The target is a putative oxidoreductase from Mycobacteriales, and the sequence shown may be only one domain of it.

Target sequence: MIDVNLTGAWHTAKAAIPHLKDRGRGGSIIFINSTGGLTGVENIGHYVAAKHGLVGLMRSLALELASDRIRVNSVHPGSVDTDMIQNEATYAIFAPDLHEGARNRESLAVRFQSANALPIPWMEPRDISNAVLWLASEESRNMTGVALPVDAGQMAK

The binder is a minibinder of 63 residues.

Starting binder sequence: MVNLDDYDVLGVQPKGDKTYSFFYNSETGKIIVTDSDDDDEIIDELDNLEEFLDFLDELLRNL

The predicted pose of the binder on its target:
């Protein structure tokens, strides 16, 4: 588990790096991580460990590649409206006090919202995609080594 | 064959043991998508930033 996720990300980044250096025009490398890379999450410690390891990798690469103007950052999504969270297994985790017939998107929205500071239950994929685009763009040209939460304020609580 | 010197690199997106590289041409607004695990084979060409965002949205749906 840790070897596949972390080693895979490292290997892939190392494949792109010589190419970026040879172009001499800088670049932007962006890891998609999760809030689980910044804080603990019960019962999935091996995933949390792998996600935290990616933060360390991101920071090391940011320093190593800075002289080439290659920036390295990570985005840390909270709950995003996808089939990853919109399912009965996830619903049972967030609302174990509700019987199965009462667990649905609407009743779970209340529970997901309680984890956030902004009054929303989840984000859309586009909310994360926009952060990735911004970190890829020249508007973020002086940002490197940043672990950027896009989490409706979850990590600030 | 894609000449990588014609494009800026937007980023590398790891997903499991696979990543995608995106090469943005600021003069045309086009983005070449390659699969880093298949010798940088071109898997898509995106005409604009909206298509790039749509590509990313789909990647995020499968995380």
């Amino acid at each position: 588990m840790i070897d596949v996720n972390l080693t895979g990300a490292w290997h892939t980044a190392k494949a792109a790096i010589p190419h970026l250096k040879d172009r001499g025009r800088g670049g932007s490398i962006i890891f998609i991580n999760s809030t689980g890379g910044l804080t603990g999450v019960e019962n999935i410690g091996h995933y949390v460990a792998a996600k935290h390891g990616l933060v360390g990798l991101m920071r090391s690469l940011a320093l190593e590649l800075a002289s080439d103007r290659i920036r390295v950052n990570s985005v840390h999504p909270g709950s995003v409206d996808t089939d990853m969270i919109q399912n009965e297994a996830t619903y049972a985790i967030f609302a174990p006090d509700l019987h199965e017939g009462a667990r649905n998107r609407e009743s779970l929205a209340v529970r997901f919202q309680s984890a956030n500071a902004l009054p929303i239950p989840w984000m859309e994929p586009r909310d994360i995609s926009n952060a990735v685009l911004w970190l890829a763009s020249e508007e973020s040209r002086n940002m490197t080594g940043v672990a950027l939460p896009v989490d409706a304020g979850q990590m600030a609580k | 064959m894609v000449n990588l010197d014609d494009y800026d690199v937007l980023g590398v997106q790891p997903k499991g043991d696979k990543t995608y590289s995106f090469f943005y041409n600021s003069e045309t607004g086009k983005i070449i998508v390659t699969d880093s695990d298949d010798d940088d084979e071109i898997i898509d060409e995106l005409d604009n930033l909206e298509e790039f965002l749509d590509f990313l949205d789909e990647l995020l749906r499968n995380l």

Every structure and every binding outcome described here is a computational estimate drawn from predicted interfaces; none of it has been measured in the laboratory.

The first mutant carries two edits to the starting design: Q to M at position 13 and L to W at position 60. Q13 sits on the binder's first strand, where it makes only slight contact with the target's I30 and I32. L60, near the end of the binder's helix, rests against the target's I32, P125, I128 and S129. The mutant is predicted to bind far better than the starting design, so both edits are carried forward and it becomes the parent. M13 now lies firmly against I30, I32 and V132, while W60 keeps the old leucine's contacts, adds V132, and hydrogen-bonds to S129 and to the backbone of P125. A likely reason is that both edits put more hydrophobic surface against a largely greasy patch, though the pair can't be separated here.

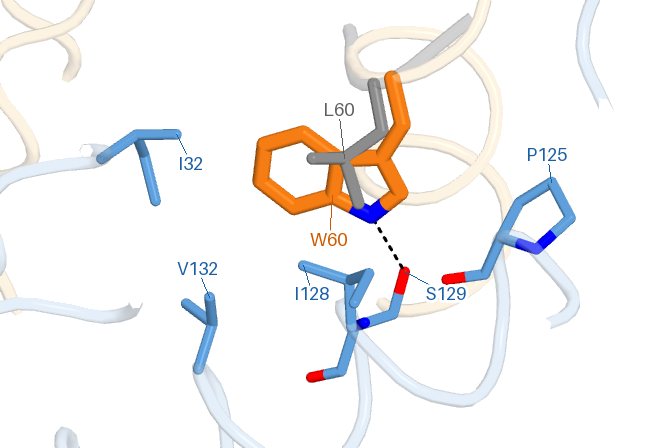
L to W at position 60 of the binder, with the old side chain in gray, the new one in orange and the target's I32, P125, I128, S129 and V132 in blue. Throughout, dashed lines are the polar contacts of just the one model drawn; only those that persist from model to model count as bonds in the text.

Next comes a single edit, D to T at position 57, on the helix. In the parent, D57 touches P125 and R126 of the target, forms a salt bridge with R126 and a hydrogen bond to that residue's backbone, and bonds to S129 through both its side chain and its own backbone. The calculation strongly disfavors this mutant, and the parent stands. T57 keeps P125 and both bonds to S129 but loses everything at R126. Threonine has no charge to offer an arginine, which probably accounts for much of the loss.

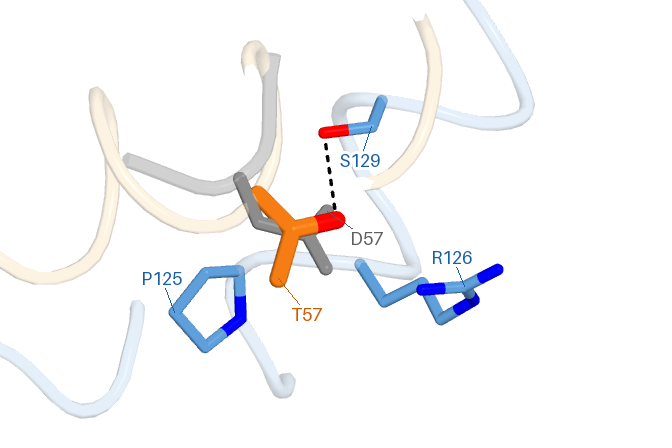
D to T at position 57 of the binder, shown with the target's P125, R126 and S129.

Two first-strand positions change together in the following mutant: V to R at position 9 and M to Y at position 13. V9 lies against the target's L20 and R23; M13 covers I30, I32 and V132. The mutant is predicted to bind far worse, and neither edit is kept. R9 still reaches L20 but no longer R23, and Y13 holds I30 and I32 but gives up V132. Placing a positive charge near the target's R23 is a plausible problem, but the share owed to each edit is unknown.

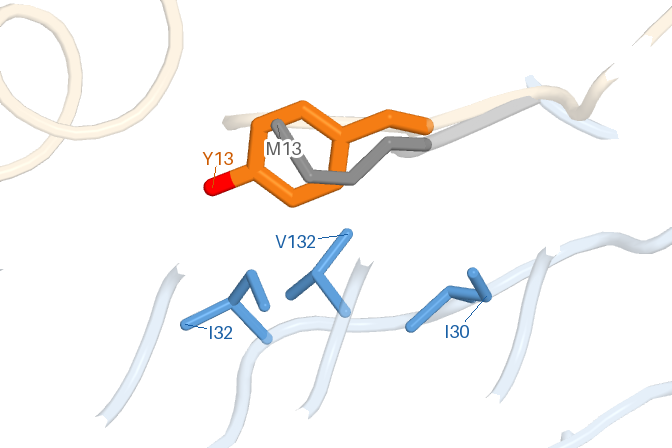
M to Y at position 13 of the binder, shown with the target's I30, I32 and V132.

Another pair joins F to W at position 23, on the second strand, with L to A at position 53, on the helix. F23 only grazes the target's H19, whereas L53 presses on R126, S129 and L133. Binding is predicted to be far worse, and the parent is retained. W23 gains contact with A16 and H19, yet A53 touches only R126. The smaller alanine side chain may leave S129 and L133 uncovered, and the added tryptophan contacts evidently don't make up the difference.

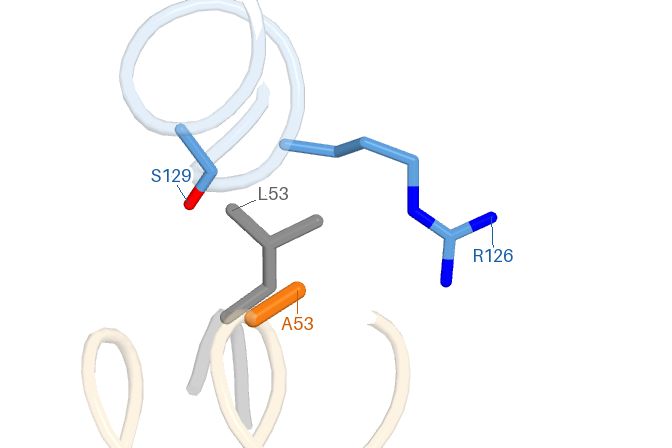
L to A at position 53 of the binder, with the old binder laid onto the new pose and the target's R126 and S129 drawn.

F52, also on the helix, contacts the target's L133, and the next edit is F to A at this position. On its own it is heavily disfavored by the calculation, so F52 stays. A52 has no lasting contact with the target. The binder's L49 moves onto L133 instead, but M13 loses V132. The simplest inference is that alanine is too small to replace the phenylalanine's hydrophobic surface.

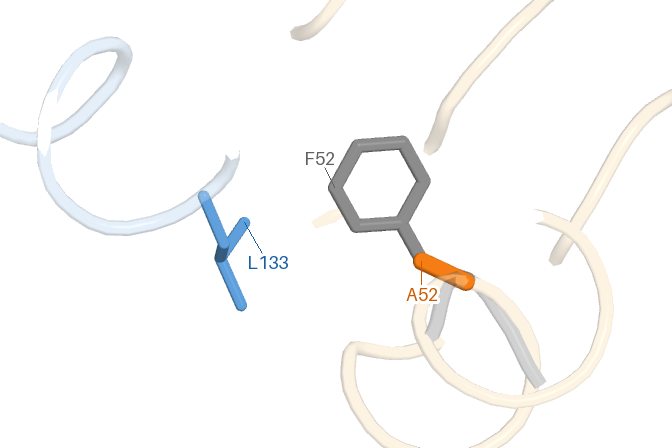
F to A at position 52 of the binder, shown with the target's L133.

Three edits come together in the next mutant: K to N at position 18, E to F at position 50 and W to F at position 60. K18, on the second strand, barely meets the target's T12. E50, on the helix, forms a salt bridge with R126, and W60 has the broad hydrophobic contacts and two hydrogen bonds already described. This mutant is predicted to bind about as well as the parent, which is kept. N18 is as peripheral as the lysine was, and F50 finds no steady partner. F60 retains all of the tryptophan's packing without its hydrogen bonds, and L63 picks up I128. Phenylalanine's aromatic bulk seems able to cover the same patch, although gains and losses among the three edits could be cancelling out.

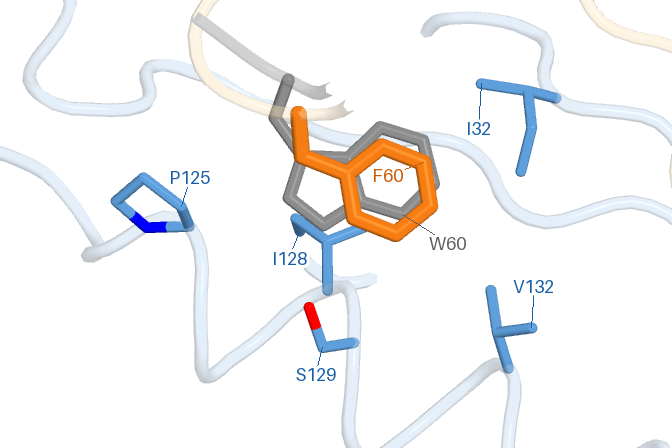
W to F at position 60 of the binder, shown with the target's I32, P125, I128, S129 and V132.

The next mutant combines L to Y at position 4, F to I at position 52 and W to Y at position 60. L4, in the N-terminal loop, makes only marginal contact with R23 of the target; F52 covers L133; W60 is as before. The prediction is for worse binding, and all three edits are dropped. The binder shifts on the target. Y4 gains A15, A16 and H19, and I52 still meets L133, but Y60 swaps I32, S129 and V132 for P77, V80 and T82. D8 also loses its salt bridge with R25. Tyrosine's polar hydroxyl may suit the greasy patch poorly, but with three edits and a moved binder that is only a suggestion.

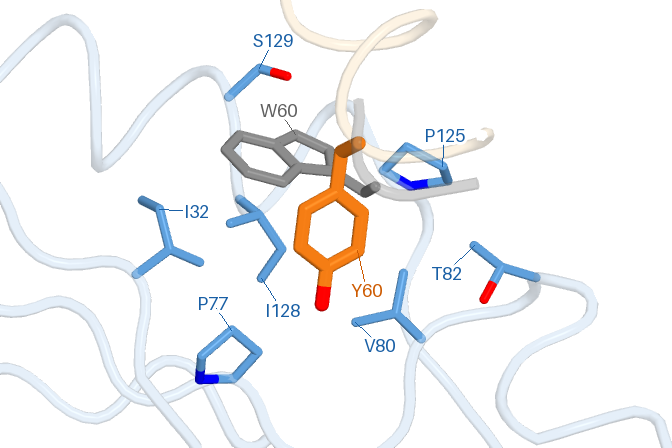
W to Y at position 60 of the binder, shown with the target's I32, P77, V80, T82, P125, I128 and S129.

D8 begins the first strand and forms a salt bridge with the target's R25, while D17, in a loop, brushes V4 and T12. The edits here are D to Y at position 8 and D to G at position 17. Binding is predicted to be far worse, and the parent remains in place. The binder shifts again: Y8 makes only light contact with L20, R23, G27 and S28, and G17 has no steady contact. Losing a negative charge beside the target's arginines is a reasonable explanation, though the second edit muddies it.

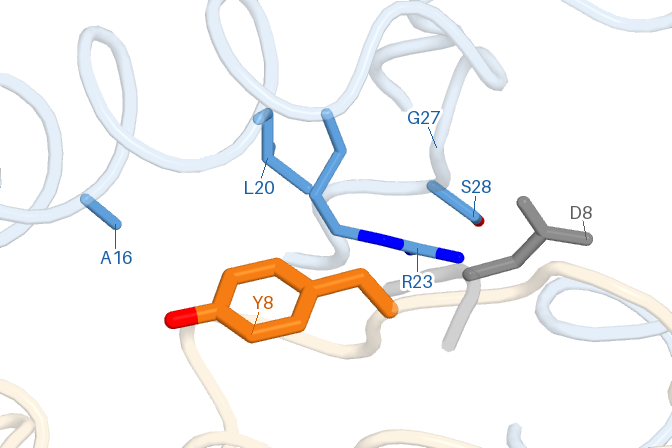
D to Y at position 8 of the binder, with the old binder laid onto the new pose and the target's A16, L20, R23, G27 and S28 drawn.

Position 8 changes again, now D to L, alongside L to K at position 53 and W to G at position 60. The old residues supply, in turn, the salt bridge with R25, the packing on R126, S129 and L133, and the broad contact around P125 and I128. The calculation disfavors this mutant by a wide margin, and nothing is carried forward. The predicted placement is too uncertain for its new contacts to be read. Removing a charge, a greasy side chain and a large aromatic at once fits such a result, but no single edit can be blamed.

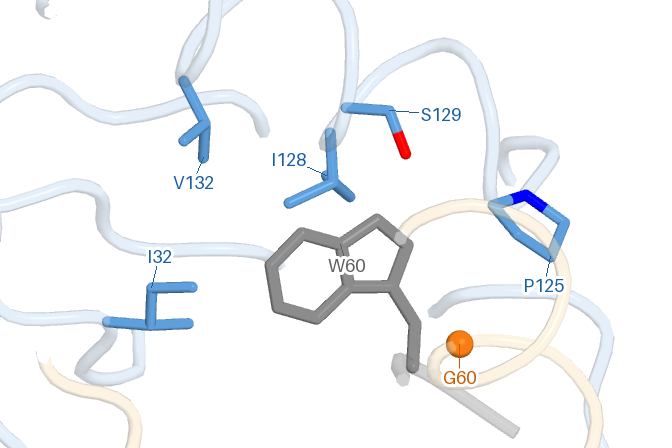
W to G at position 60 of the binder, shown with the target's I32, P125, I128, S129 and V132.

V12 lies mid-strand, with its side chain on the target's L20 and I29 and its backbone paired with S28 and I30. The single edit is V to T at position 12. It is predicted to bind far worse, and V12 is kept. T12 loses the packing and the backbone bond to S28, holding only the one to I30; W60, far along the chain, also loses S129 and V132. Threonine is close to valine in size but more polar, so the hydrophobic contact is probably what is missed.

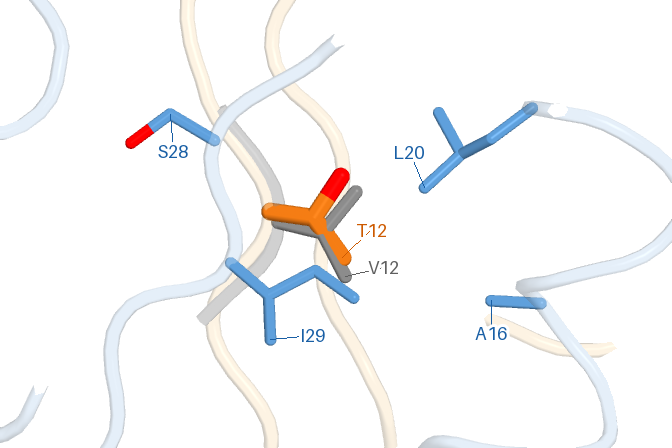
V to T at position 12 of the binder, shown with the target's A16, L20, S28 and I29.

Two residues along the same strand, P14 touches the target's A13, I29 and F31, and its backbone bonds to that of I32. The edit is P to V at position 14. This mutant is predicted to bind better, and it becomes the new parent. V14 packs on A9 and F31, keeps the backbone bond to I32 and adds one to I30. Since proline's backbone can make fewer hydrogen bonds than valine's, a better strand pairing is the likely benefit.

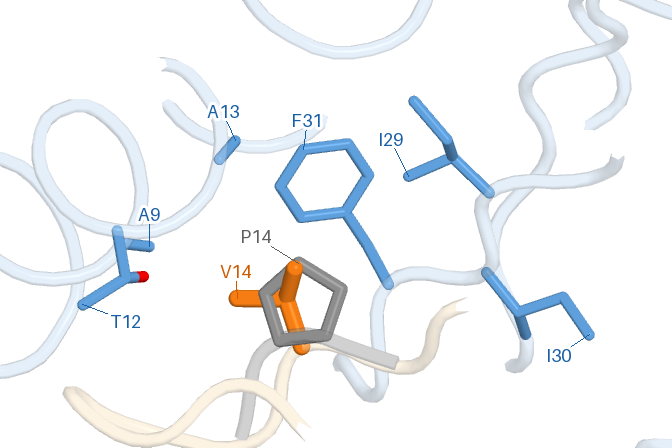
P to V at position 14 of the binder, shown with the target's A9, T12, A13, I29, I30 and F31.

Three helix edits follow: L to Y at position 56, W to H at position 60 and N to Y at position 62. L56 packs on the target's S129 and V132, W60 fills its usual patch, and N62 scarcely meets M84. The mutant is predicted to bind far worse, so the parent is unchanged. The binder settles in a different pose, with Y56 over I32, P125 and I128, H60 against T82 and M84, and Y62 without steady contact. Histidine is smaller and more polar than tryptophan, which may weaken its hold on the patch, but the edits can't be untangled.

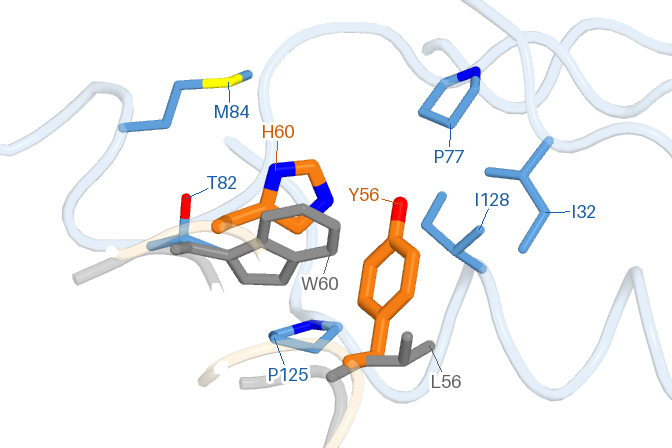
W to H at position 60 and L to Y at position 56 of the binder, with the old binder laid onto the new pose and the target's I32, P77, T82, M84, P125 and I128 drawn.

At position 7, in the loop before the first strand, the edit is Y to N. Y7 reaches the target through its backbone, which hydrogen-bonds to R23. The mutant is strongly disfavored by the calculation, and Y7 stays. The backbone bond moves to R25, while L10 loses A136 and M13 loses V132. Those losses are consistent with the result, but the contacts don't show why the tyrosine side chain itself matters.

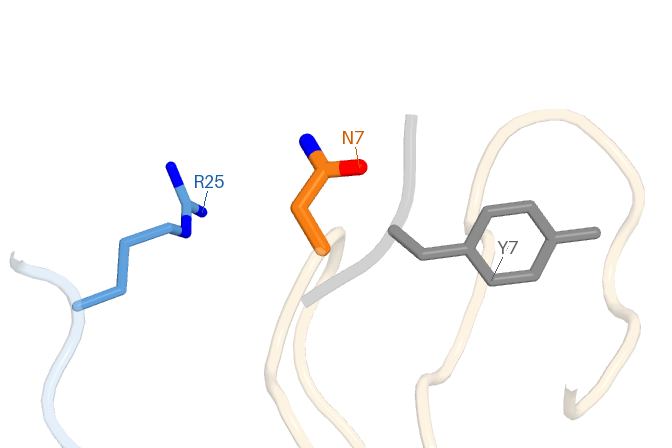
Y to N at position 7 of the binder, with the old binder laid onto the new pose and the target's R25 drawn.

L53 is tested alone in the next mutant, L to V at position 53. The leucine packs on R126, S129 and L133 of the target. Binding is predicted to be worse, and the leucine is retained. V53 touches only R126, and the neighboring E50 loses its salt bridge with that arginine. Valine is hydrophobic too, so its shorter side chain is the likelier shortcoming.

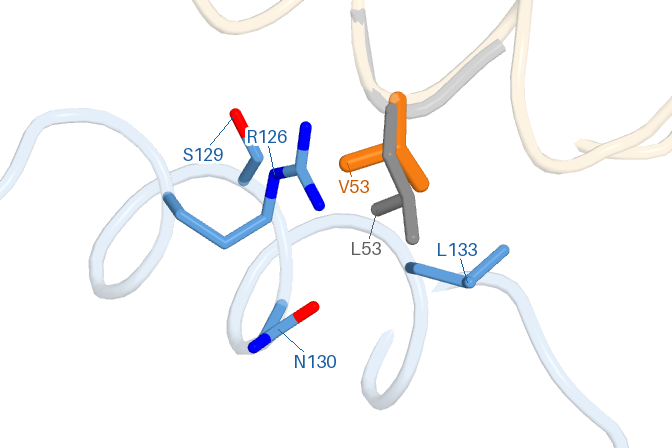
L to V at position 53 of the binder, shown with the target's R126, S129, N130 and L133.

The next mutant has V to L at position 9, K to F at position 15 and W to F at position 60. V9 contacts the target's L20 and R23, K15 lies against I32 from the first strand, and W60 combines its wide packing with bonds to S129 and the backbone of P125. The calculation favors this mutant over the parent, and all three edits are carried forward. L9, F15 and F60 keep the packing partners of the residues they replace, though the tryptophan's hydrogen bonds are gone. L63 gains V80 and I128. More hydrophobic surface at positions 9 and 15 may help, but the contacts don't say which edit matters most.

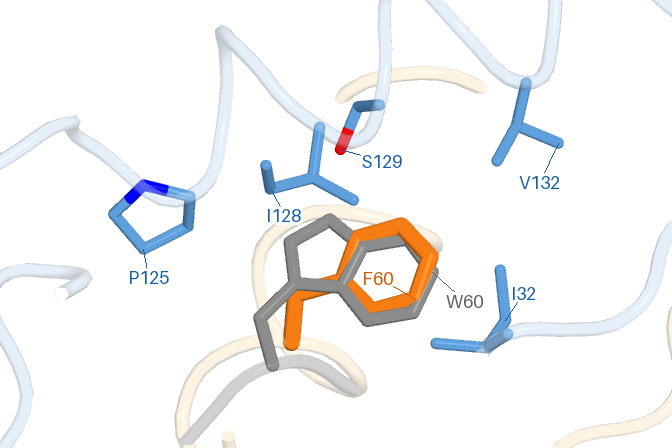
W to F at position 60 of the binder, shown with the target's I32, P125, I128, S129 and V132.

Another triple brings V to S at position 12, D to Q at position 37 and L to N at position 53. V12 packs on L20 and I29 and pairs with S28 and I30; D37, in a loop, touches T12 of the target; L53 covers R126, S129 and L133. The mutant is predicted to bind far worse, and the parent holds. S12 keeps both backbone bonds but loses its packing, Q37 adds a hydrogen bond to T12, and N53 reaches only R126. Two hydrophobic side chains have become polar, a probable cause that the new bond doesn't offset.

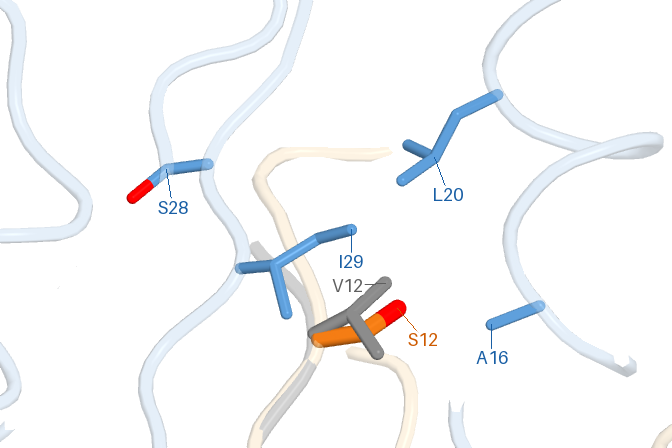
V to S at position 12 of the binder, shown with the target's A16, L20, S28 and I29.

The best design overall is therefore the mutant with L9, F15 and F60, which also carries M13 and V14 from earlier rounds. It is predicted to bind far better than the starting design.

Best binder sequence: MVNLDDYDLLGVMVFGDKTYSFFYNSETGKIIVTDSDDDDEIIDELDNLEEFLDFLDELFRNL

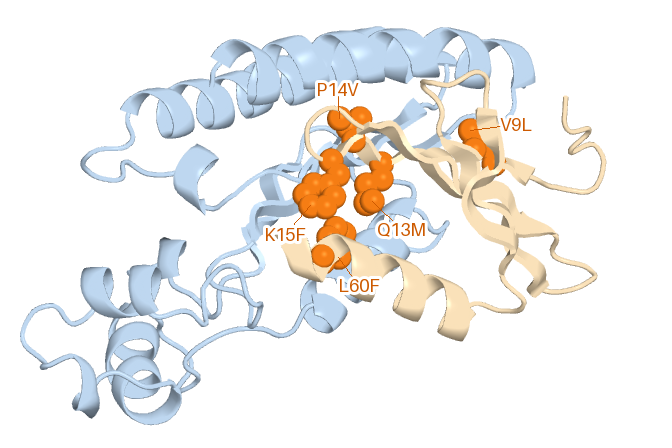
The whole final complex, with the target in pale blue, the binder in pale orange and the side chains that differ from the starting design as orange spheres.

Taken together, the predictions favor a binder that pairs a strand with the target's S28 to I32 and lays a helix over P125 to L133. On the strand, position 12 wants a hydrophobic side chain such as valine: threonine alone costs a great deal, and serine appears in another poor mutant. Position 14 favors valine over proline. Leucine at 9, methionine at 13 and phenylalanine at 15 all belong to favored combinations, so their separate worth is less certain.

On the helix, position 53 needs leucine's full length, since even valine is worse, and position 52 needs bulk against L133, best met so far by phenylalanine. Position 60 suits a large, mostly hydrophobic aromatic; tryptophan and phenylalanine both serve, while tyrosine, histidine and glycine appear only in disfavored combinations.

Charge matters where the target shows arginines. D57, facing R126, is the clearest case, and D8, facing R25, is probably similar, though it was never changed alone. E50 looks more forgiving, because a mutant without it holds level. Y7 is also worth keeping, even if the reason is unclear. The things to avoid are polar or shortened side chains on the greasy patches, the loss of an acid that faces an arginine, and probably a positive charge near R23.